The starting design was a helical minibinder of 71 residues, and it had no reliable predicted position on its target, a bacterial protein containing a protein kinase domain. All structures and binding effects described here were computed, not measured.

Target sequence: MDVGGEEHWPRDCGRFELLSRLGRGGMAEVFLARVKEGPRAGERVALKRVRPERAHDDEAHEQLLHEAELARCLRHPHIVGFVEYGELRDGGYLALELVEGPDLGRVLAQCRKRRIELPIDISVLIVRQVLEALAHAHQATSTTGRPLGVVHCDVSPHNVLLSRTGEVKLADFGVARSRAGMTLDARRLGKQHYRSPELLAGEVSVAVDLWATAVLLYELLSLESPFPSGPGEEVESAIRGARVKPVRLHVPEVSDALALVLDRALAPHPAQRFGSAEQFARALSSLTDDRVATPLAVAAVVRGLMGPGA

Starting binder: MSEELRRALEEMERQVVEYKALREEYKEKIKNTSDPRKIKLWSIRVIVAELAIELLFYMMRMAIIEDLRRQ

Predicted starting complex, target first:
């Protein structure tokens, strides 16, 4: 047992060897891990476990299992892949595809630090691929063909991963809603300035994910939130009133067509927005130069912004 | 050289040509404007194209090394 807070690696964890900690959230922590034996020996994964501080929290363990059940059903190039779920003496673990690269929150932080924006075409490509992941998740069915009714509910920069080879992957379905899944108070879901007006009122639908994705696109384009930073009540009031600064005030280089897509995606009422992730993605598809908007360009950006070893 | 390697190298060489053309197109746009915002925009695109070219050459070398190890 490590006393005094100093960590030492590697550590055994069932059939895995933990090599380092990749991150901590409110309920869970994620490790870089390696498969110790068998046909996949040596393979590296992201291994997720309930935090020790929450070891006796039944809700935390149920949430991890819920995430594992959804991940098993969601196989898509732009969704972090399921590897396995297992039970150990002290709780479950969820092994996921290792994405070697930063989350979009770290990318945005570097952009702000260096005072540079991503090329518009690359920002749009990232969002199109997030929308492809959402389209797949929203249409997911059980093994018996029943709709699962998946809504991510937490689309934000920290849940979009970019690999050093240019892959875009949506992660962290831990709070996702489904027909069979856990119910949390909808008014507490999502990052504050990514929450839609109807989510603040407790209503969950695919439109919640589409709104959050539109906020993500706005932030990628401008490095600004469409809503003010400040006390939570002020932010929520701006969201309820749909008081969005036109993106072209920050970034005049954004075309009229792209600005109109954003305006529609951020319309106050869900019925005024795009009806599906697919429709939203199609509206974006003709607005980029495909010679620039490539996975290779994403890789170049990641390597250029983050340097050696992400 | 395997047929798979040959096809991969041909595709990567095609991409190098494309990114070089984009780089020159963006450099010309820089010369034809005095707007500092447009100069910054096109300069970032030049840098991204140059990094993509560099990455492609690295990937071609690694593909060749991997193929040799399989032989």
């Amino acid at each position: 047992m490590d006393v005094g807070g100093e960590e030492h690696w590697p550590r055994d964890c069932g059939r895995f060897e933990l090599l380092s900690r990749l991150g901590r959230g409110g309920m869970a922590e994620v490790f870089l891990a390696r498969v110790k034996e068998g046909p996949r020996a040596g393979e590296r994964v992201a291994l997720k476990r309930v935090r020790p501080e929450r070891a006796h929290d039944d809700e935390a363990h149920e949430q991890l299992l819920h995430e594992a059940e959804l991940a098993r059903c969601l196989r898509h190039p732009h969704i972090v892949g399921f590897v396995e779920y297992g039970e150990l003496r002290d709780g479950g673990y969820l092994a996921l595809e290792l994405v070697e690269g930063p989350d979009l929150g770290r990318v945005l932080a570097q952009c702000r630090k260096r005072r540079i924006e991503l090329p518009i075409d690359i920002s749009v490509l990232i969002v199109r691929q997030v929308l492809e992941a959402l389209a797949h998740a929203h249409q997911a069915t059980s093994t018996t063909g029943r709709p699962l009714g998946v809504v991510h509910c937490d689309v934000s920069p920290h849940n979009v991963l970019l690999s050093r080879t240019g892959e875009v992957k949506l992660a962290d379905f831990g709070v996702a809603r489904s027909r069979a899944g856990m119910t949390l108070d909808a008014r507490r879901l999502g990052k504050q300035h990514y929450r839609s007006p109807e989510l603040l009122a407790g209503e969950v639908s695919v439109a919640v994910d589409l709104w959050a994705t539109a906020v993500l696109l706005y932030e990628l384009l401008s490095l600004e939130s469409p809503f003010p930073s400040g006390p939570g009540e002020e932010v929520e009031s701006a969201i309820r009133g749909a008081r969005v600064k036109p993106v072209r005030l920050h970034v005049p280089e954004v075309s009229d067509a792209l600005a109109l897509v954003l305006d529609r995606a951020l319309a106050p009422h869900p019925a005024q927005r795009f009806g599906s992730a697919e429709q939203f993605a199609r509206a974006l598809s003709s607005l980029t130069d495909d010679r620039v908007a490539t996975p290779l360009a994403v890789a170049a950006v990641v390597r250029g912004l983050m340097g050696p070893g992400a | 050289m395997s047929e798979e390697l040959r096809r991969a190298l041909e595709e990567m060489e095609r991409q190098v040509v494309e990114y070089k053309a984009l780089r020159e197109e963006y450099k010309e746009k820089i010369k034809n404007t005095s707007d500092p915002r447009k100069i910054k925009l096109w300069s970032i695109r030049v840098i991204v194209a140059e990094l993509a070219i560099e990455l492609l050459f690295y990937m071609m070398r690694m593909a060749i090394i991997e193929d040799l190890r399989r032989q």

Each trial made one substitution in the baseline, meaning the best design up to that point, and was judged against it.

The first trial was E28Q, in the binder's first helix. Without a settled pose, E28 had no contacts to assign. The model left binding about where it was, and the starting design remained the baseline. Q28 made no consistent contact with the target, which may be why removing the charge mattered little.

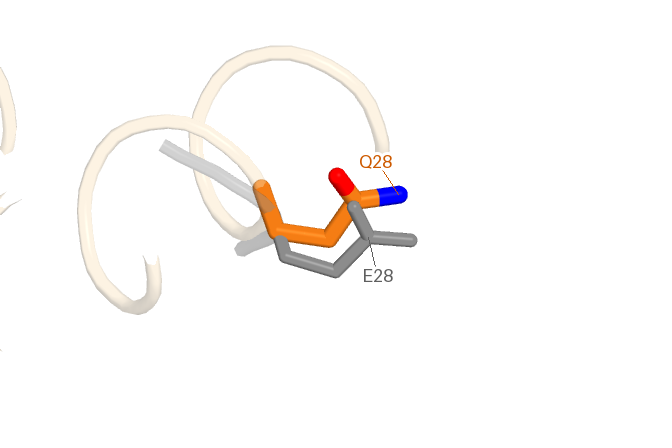
Close-up of E28Q, with the old side chain gray and the new one orange; target residues, blue in other views, are too distant to be drawn. Dashes in these pictures mark polar contacts in a single prediction; the text counts only contacts that most of the models share.

Next, K40E reversed a charge in the second helix, where the lysine likewise had no assignable partner. The predicted consequence for complex formation was a loss, so K40 stayed. The variant also lacked a dependable pose, leaving no contacts to explain the result.

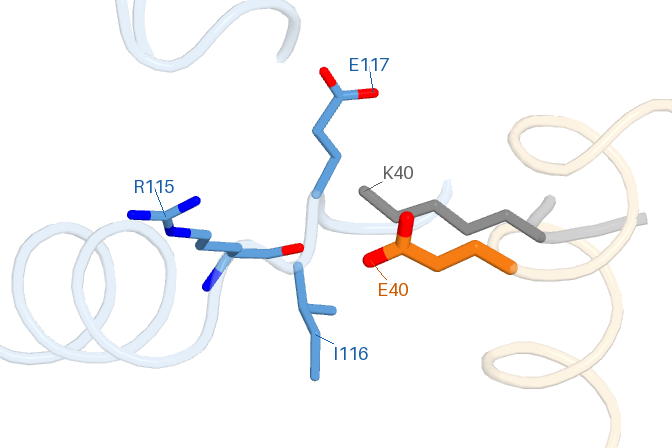
Close-up of K40E with target residues R115, I116 and E117.

L51T exchanged a second-helix leucine, its contacts also unknown, for a smaller, polar threonine. The computed verdict was an impaired binder, and L51 was kept. No reliable pose emerged. Threonine offers less hydrophobic surface and favors helices less than leucine, and either could have contributed.

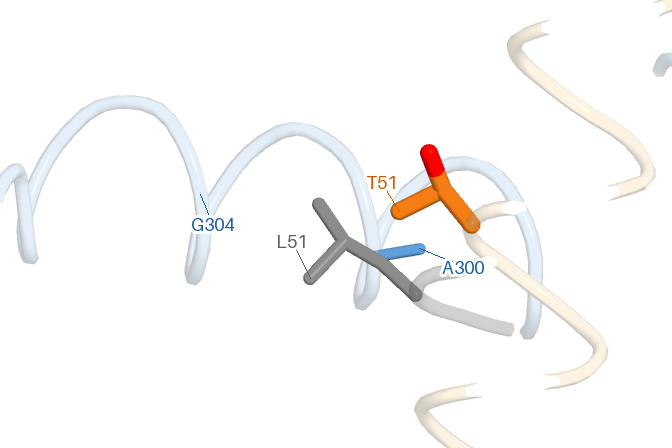
Close-up of L51T with target residues A300 and G304.

One turn further along, L55K put a long, positively charged side chain in place of another leucine with no established partner. The model predicted weaker binding, and the substitution was dropped. This binder could not be placed with confidence either, so its contacts offered no explanation.

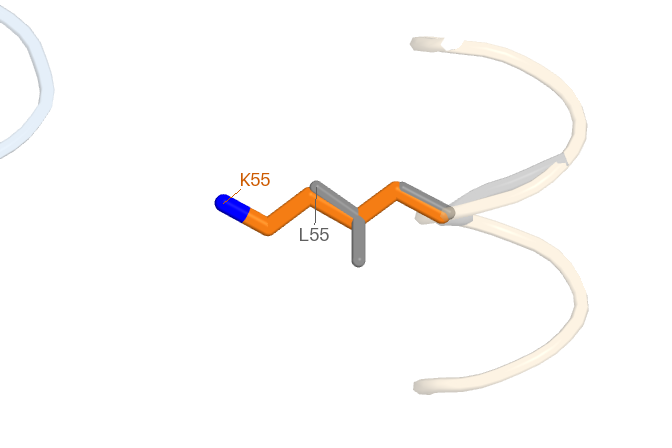
Overlay of the side chains for L55K, with no target residue near enough to be drawn.

L55D replaced the same leucine with a short, negatively charged aspartate. The result was a large predicted gain in complex formation, and this variant became the baseline. The binder now had a defined pose, in which D55 lay against target A300 and R303 and formed a salt bridge with that arginine. A shorter side chain may have fitted this target helix better than leucine or lysine did. Charge pairing may also have helped, but this trial could not separate the two effects.

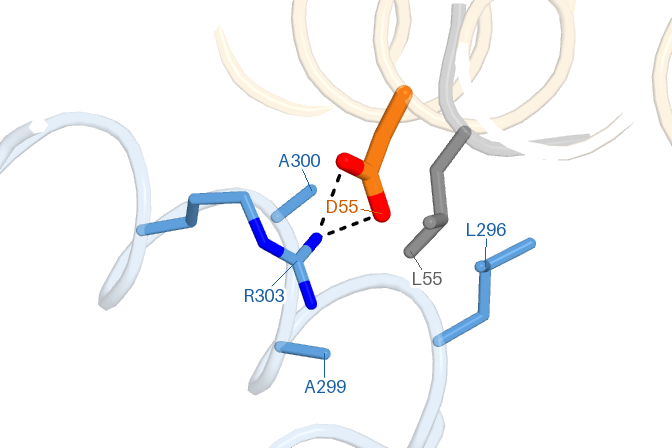
Close-up of L55D with target residues L296, A299, A300 and R303.

R45K changed a second-helix arginine that formed a salt bridge with target D121 and rested against target V292. The verdict was a severely impaired binder in the prediction, and R45 stayed. With lysine, the defined pose disappeared. Both residues are positive, so charge alone was apparently insufficient. Arginine's longer reach and flat guanidinium group, which can donate several hydrogen bonds, probably suited this site better.

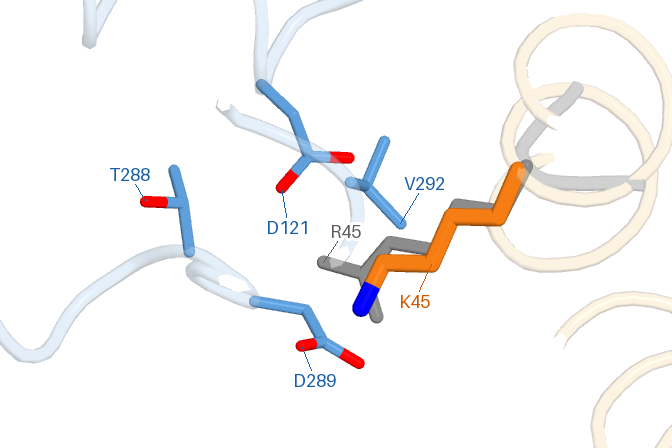
Overlay for R45K with target residues D121, T288, D289 and V292.

In the first helix, Y19H replaced a tyrosine that hydrogen-bonded to target T294 and packed against target L296. The model predicted a much weaker interface, and the baseline was unchanged. The binder adopted a different pose, with H19 against target G86 and E87 and hydrogen-bonded to the E87 backbone. The smaller ring probably could not reproduce tyrosine's contacts, and new contacts elsewhere did not make up for them.

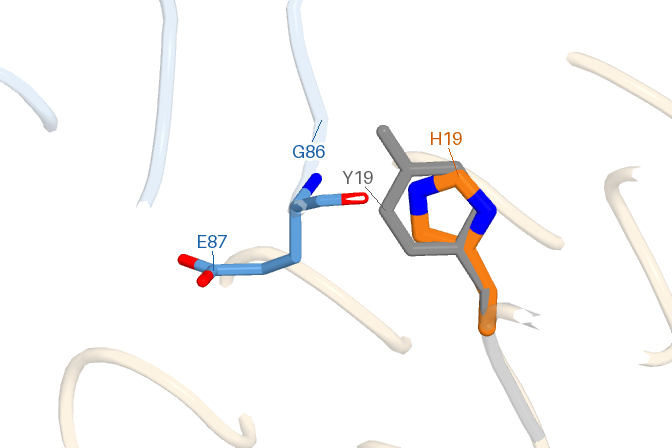
Overlay for Y19H with target residues G86 and E87.

Y19D put an aspartate in place of the same tyrosine, the partner of target T294 and L296. Predicted complex formation suffered a large loss, so Y19 was retained. The variant had no trustworthy pose. Aspartate can accept hydrogen bonds, but it likely lacked the reach to meet the threonine and the nonpolar surface to cover the leucine.

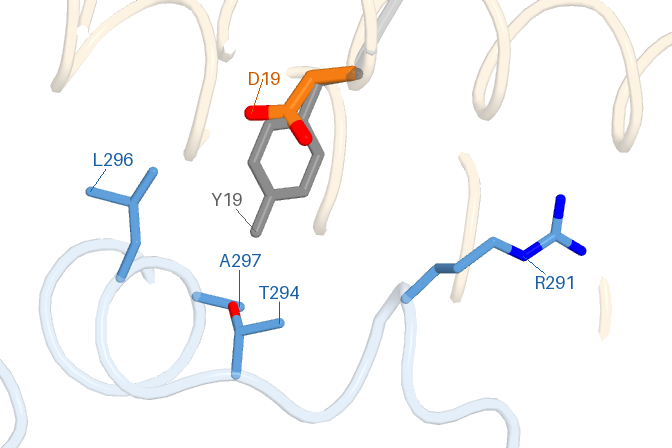
Overlay for Y19D with target residues R291, T294, L296 and A297.

M59R altered a second-helix methionine that only grazed target L296. The computed verdict was an improved binder, and the baseline now carried both L55D and M59R. R59 packed against target L296, although it also brought a positive charge near target R303. The hydrocarbon portion of an arginine can serve as a packing surface, and the fuller contact may have outweighed the repulsion.

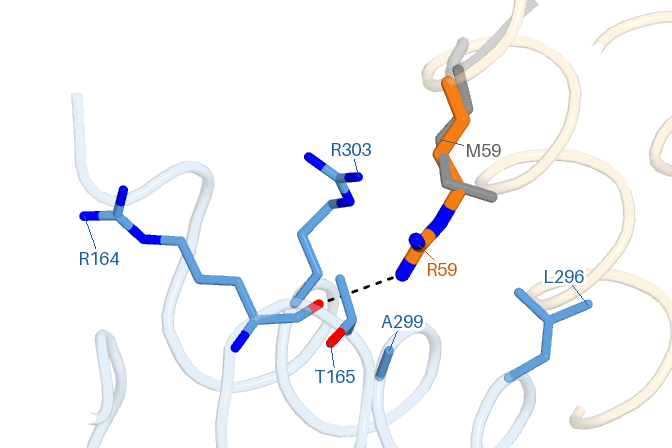
Close-up of M59R with target residues R164, T165, L296, A299 and R303.

R45K was then tried on this new baseline, where R45 still paired with target D121 and leaned on target V292. The model again predicted far weaker binding, and the arginine was kept. Once more the lysine variant had no settled pose, suggesting that the gain at binder position 59 could not compensate for losing R45.

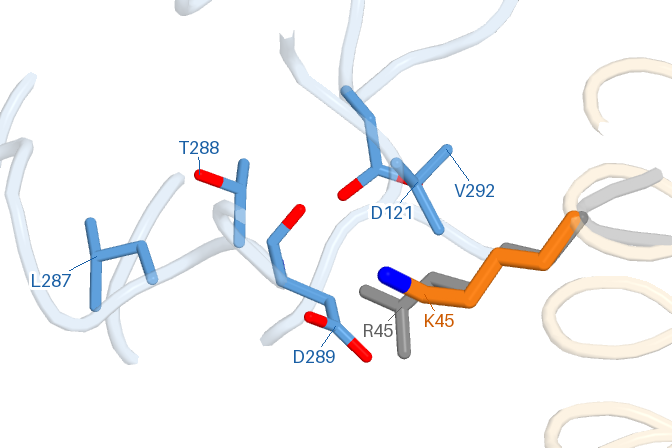
Overlay for R45K with target residues D121, L287, T288, D289 and V292.

D55A removed the carboxylate from the residue that sat against target A300 and formed the salt bridge with target R303. It made essentially no difference to predicted complex formation, and D55 remained in the baseline. A55 only brushed target L296 and A300. The salt bridge was therefore apparently dispensable, at least with R59 present. Taken together, leucine, lysine, aspartate and alanine suggested that a short side chain mattered more here than a negative one.

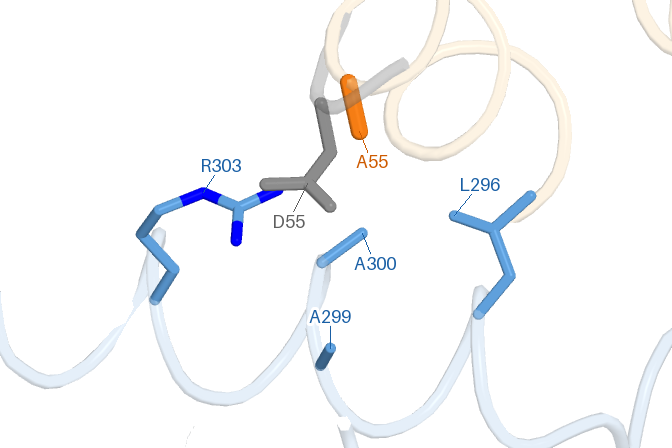
Close-up of D55A with target residues L296, A299, A300 and R303.

Y19S kept a hydroxyl but removed the ring from the tyrosine that contacted target T294 and L296. The prediction was a greatly impaired binder, and the substitution was discarded. No reliable pose remained. With histidine, aspartate and serine all faring badly, the likely requirement was a large ring that packed on the leucine while holding a hydroxyl out to the threonine.

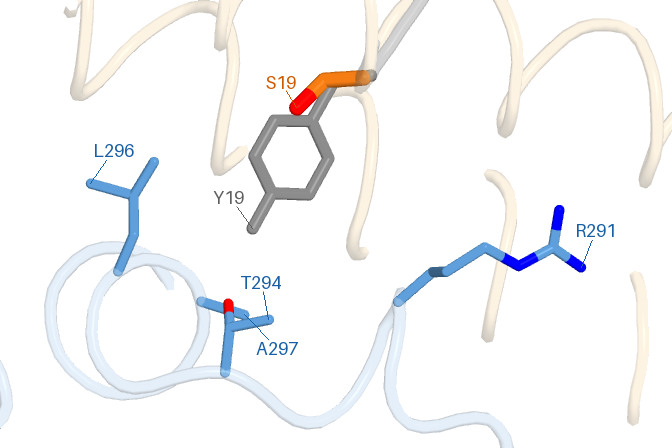
Overlay for Y19S with target residues R291, T294, L296 and A297.

V48I added one carbon to a second-helix valine nestled among target P119, V292 and V301. The model indicated a weaker interface, and V48 stayed. I48 still touched target P119 and V292 but no longer V301, and binder R37 lost its contact with target E253. The extra bulk may have shifted the helix, which would explain a change several turns away.

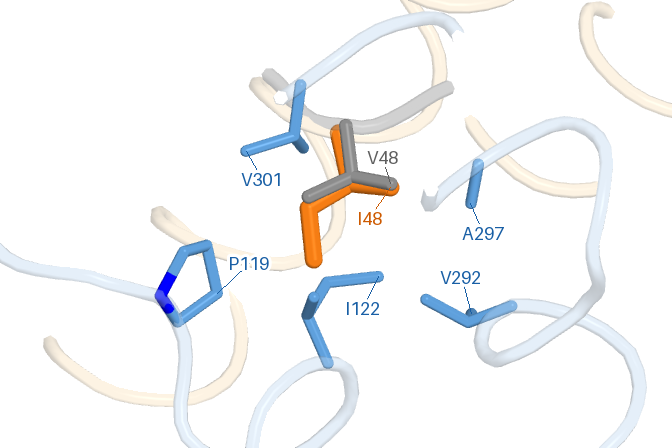
Close-up of V48I with target residues P119, I122, V292, A297 and V301.

A52V enlarged a second-helix alanine that made only glancing contact with target A300. The consequence was a predicted gain in complex formation, and A52V joined the baseline. V52 packed against target L296, A297 and A300. Elsewhere, binder Q15 gained a contact with target L296 as binder L56 lost one, and binder R59 was no longer close to target R303. Valine probably filled space that alanine had left empty, and relief of the charge repulsion may have added to the benefit.

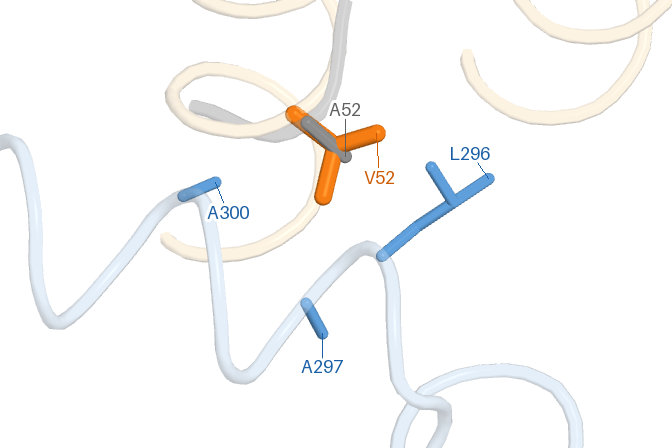
Close-up of A52V with target residues L296, A297 and A300.

Y58W put a larger aromatic group in place of a second-helix tyrosine lying against target R303. The computed verdict was a roughly equivalent binder, so Y58 was kept. W58 lay against the same arginine, suggesting that either ring supplied enough surface.

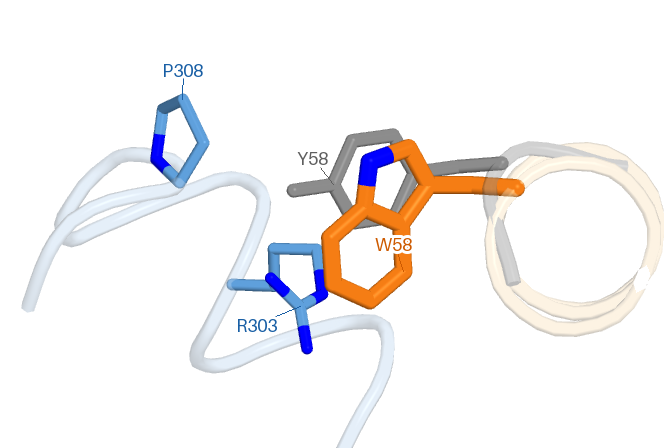
Close-up of Y58W with target residues R303 and P308.

The best design overall carried L55D, M59R and A52V. Its predicted binding was far better than that of the starting design, and its interface was modelled with confidence.

Final binder: MSEELRRALEEMERQVVEYKALREEYKEKIKNTSDPRKIKLWSIRVIVAELVIEDLFYRMRMAIIEDLRRQ

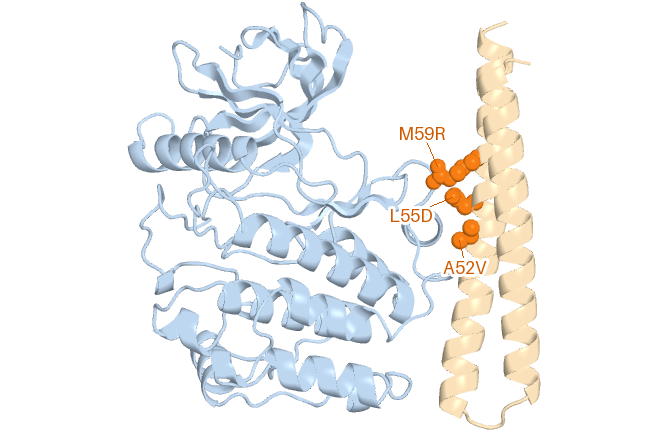
The whole final complex, with the target pale blue, the binder pale orange and the side chains changed by A52V, L55D and M59R as orange spheres.

The predictions favored a binder that covered the target's nonpolar patch of P119, V292, L296, A297, A300 and V301 with closely fitting side chains. Binder I44, V48, L51 and V52 did much of this, with valine preferred over isoleucine at 48 and over alanine at 52. In the final model, binder L51 touched target V301 and binder K40 formed a salt bridge with target E253, which in hindsight may explain the results of L51T and K40E.

The most sensitive binder positions tested were 19, which needed tyrosine against target T294 and L296, and 45, which needed arginine against target D121. Near target R303, the predictions favored a short residue at 55, either aspartate or alanine, and accepted tyrosine or tryptophan at 58. At 59 they preferred arginine to methionine, and in the final model it hydrogen-bonded to the backbone of target R164. The changes they disfavored were a smaller polar residue at 19, glutamate at 40, lysine at 45, extra bulk at 48, threonine at 51 and a long side chain at 55.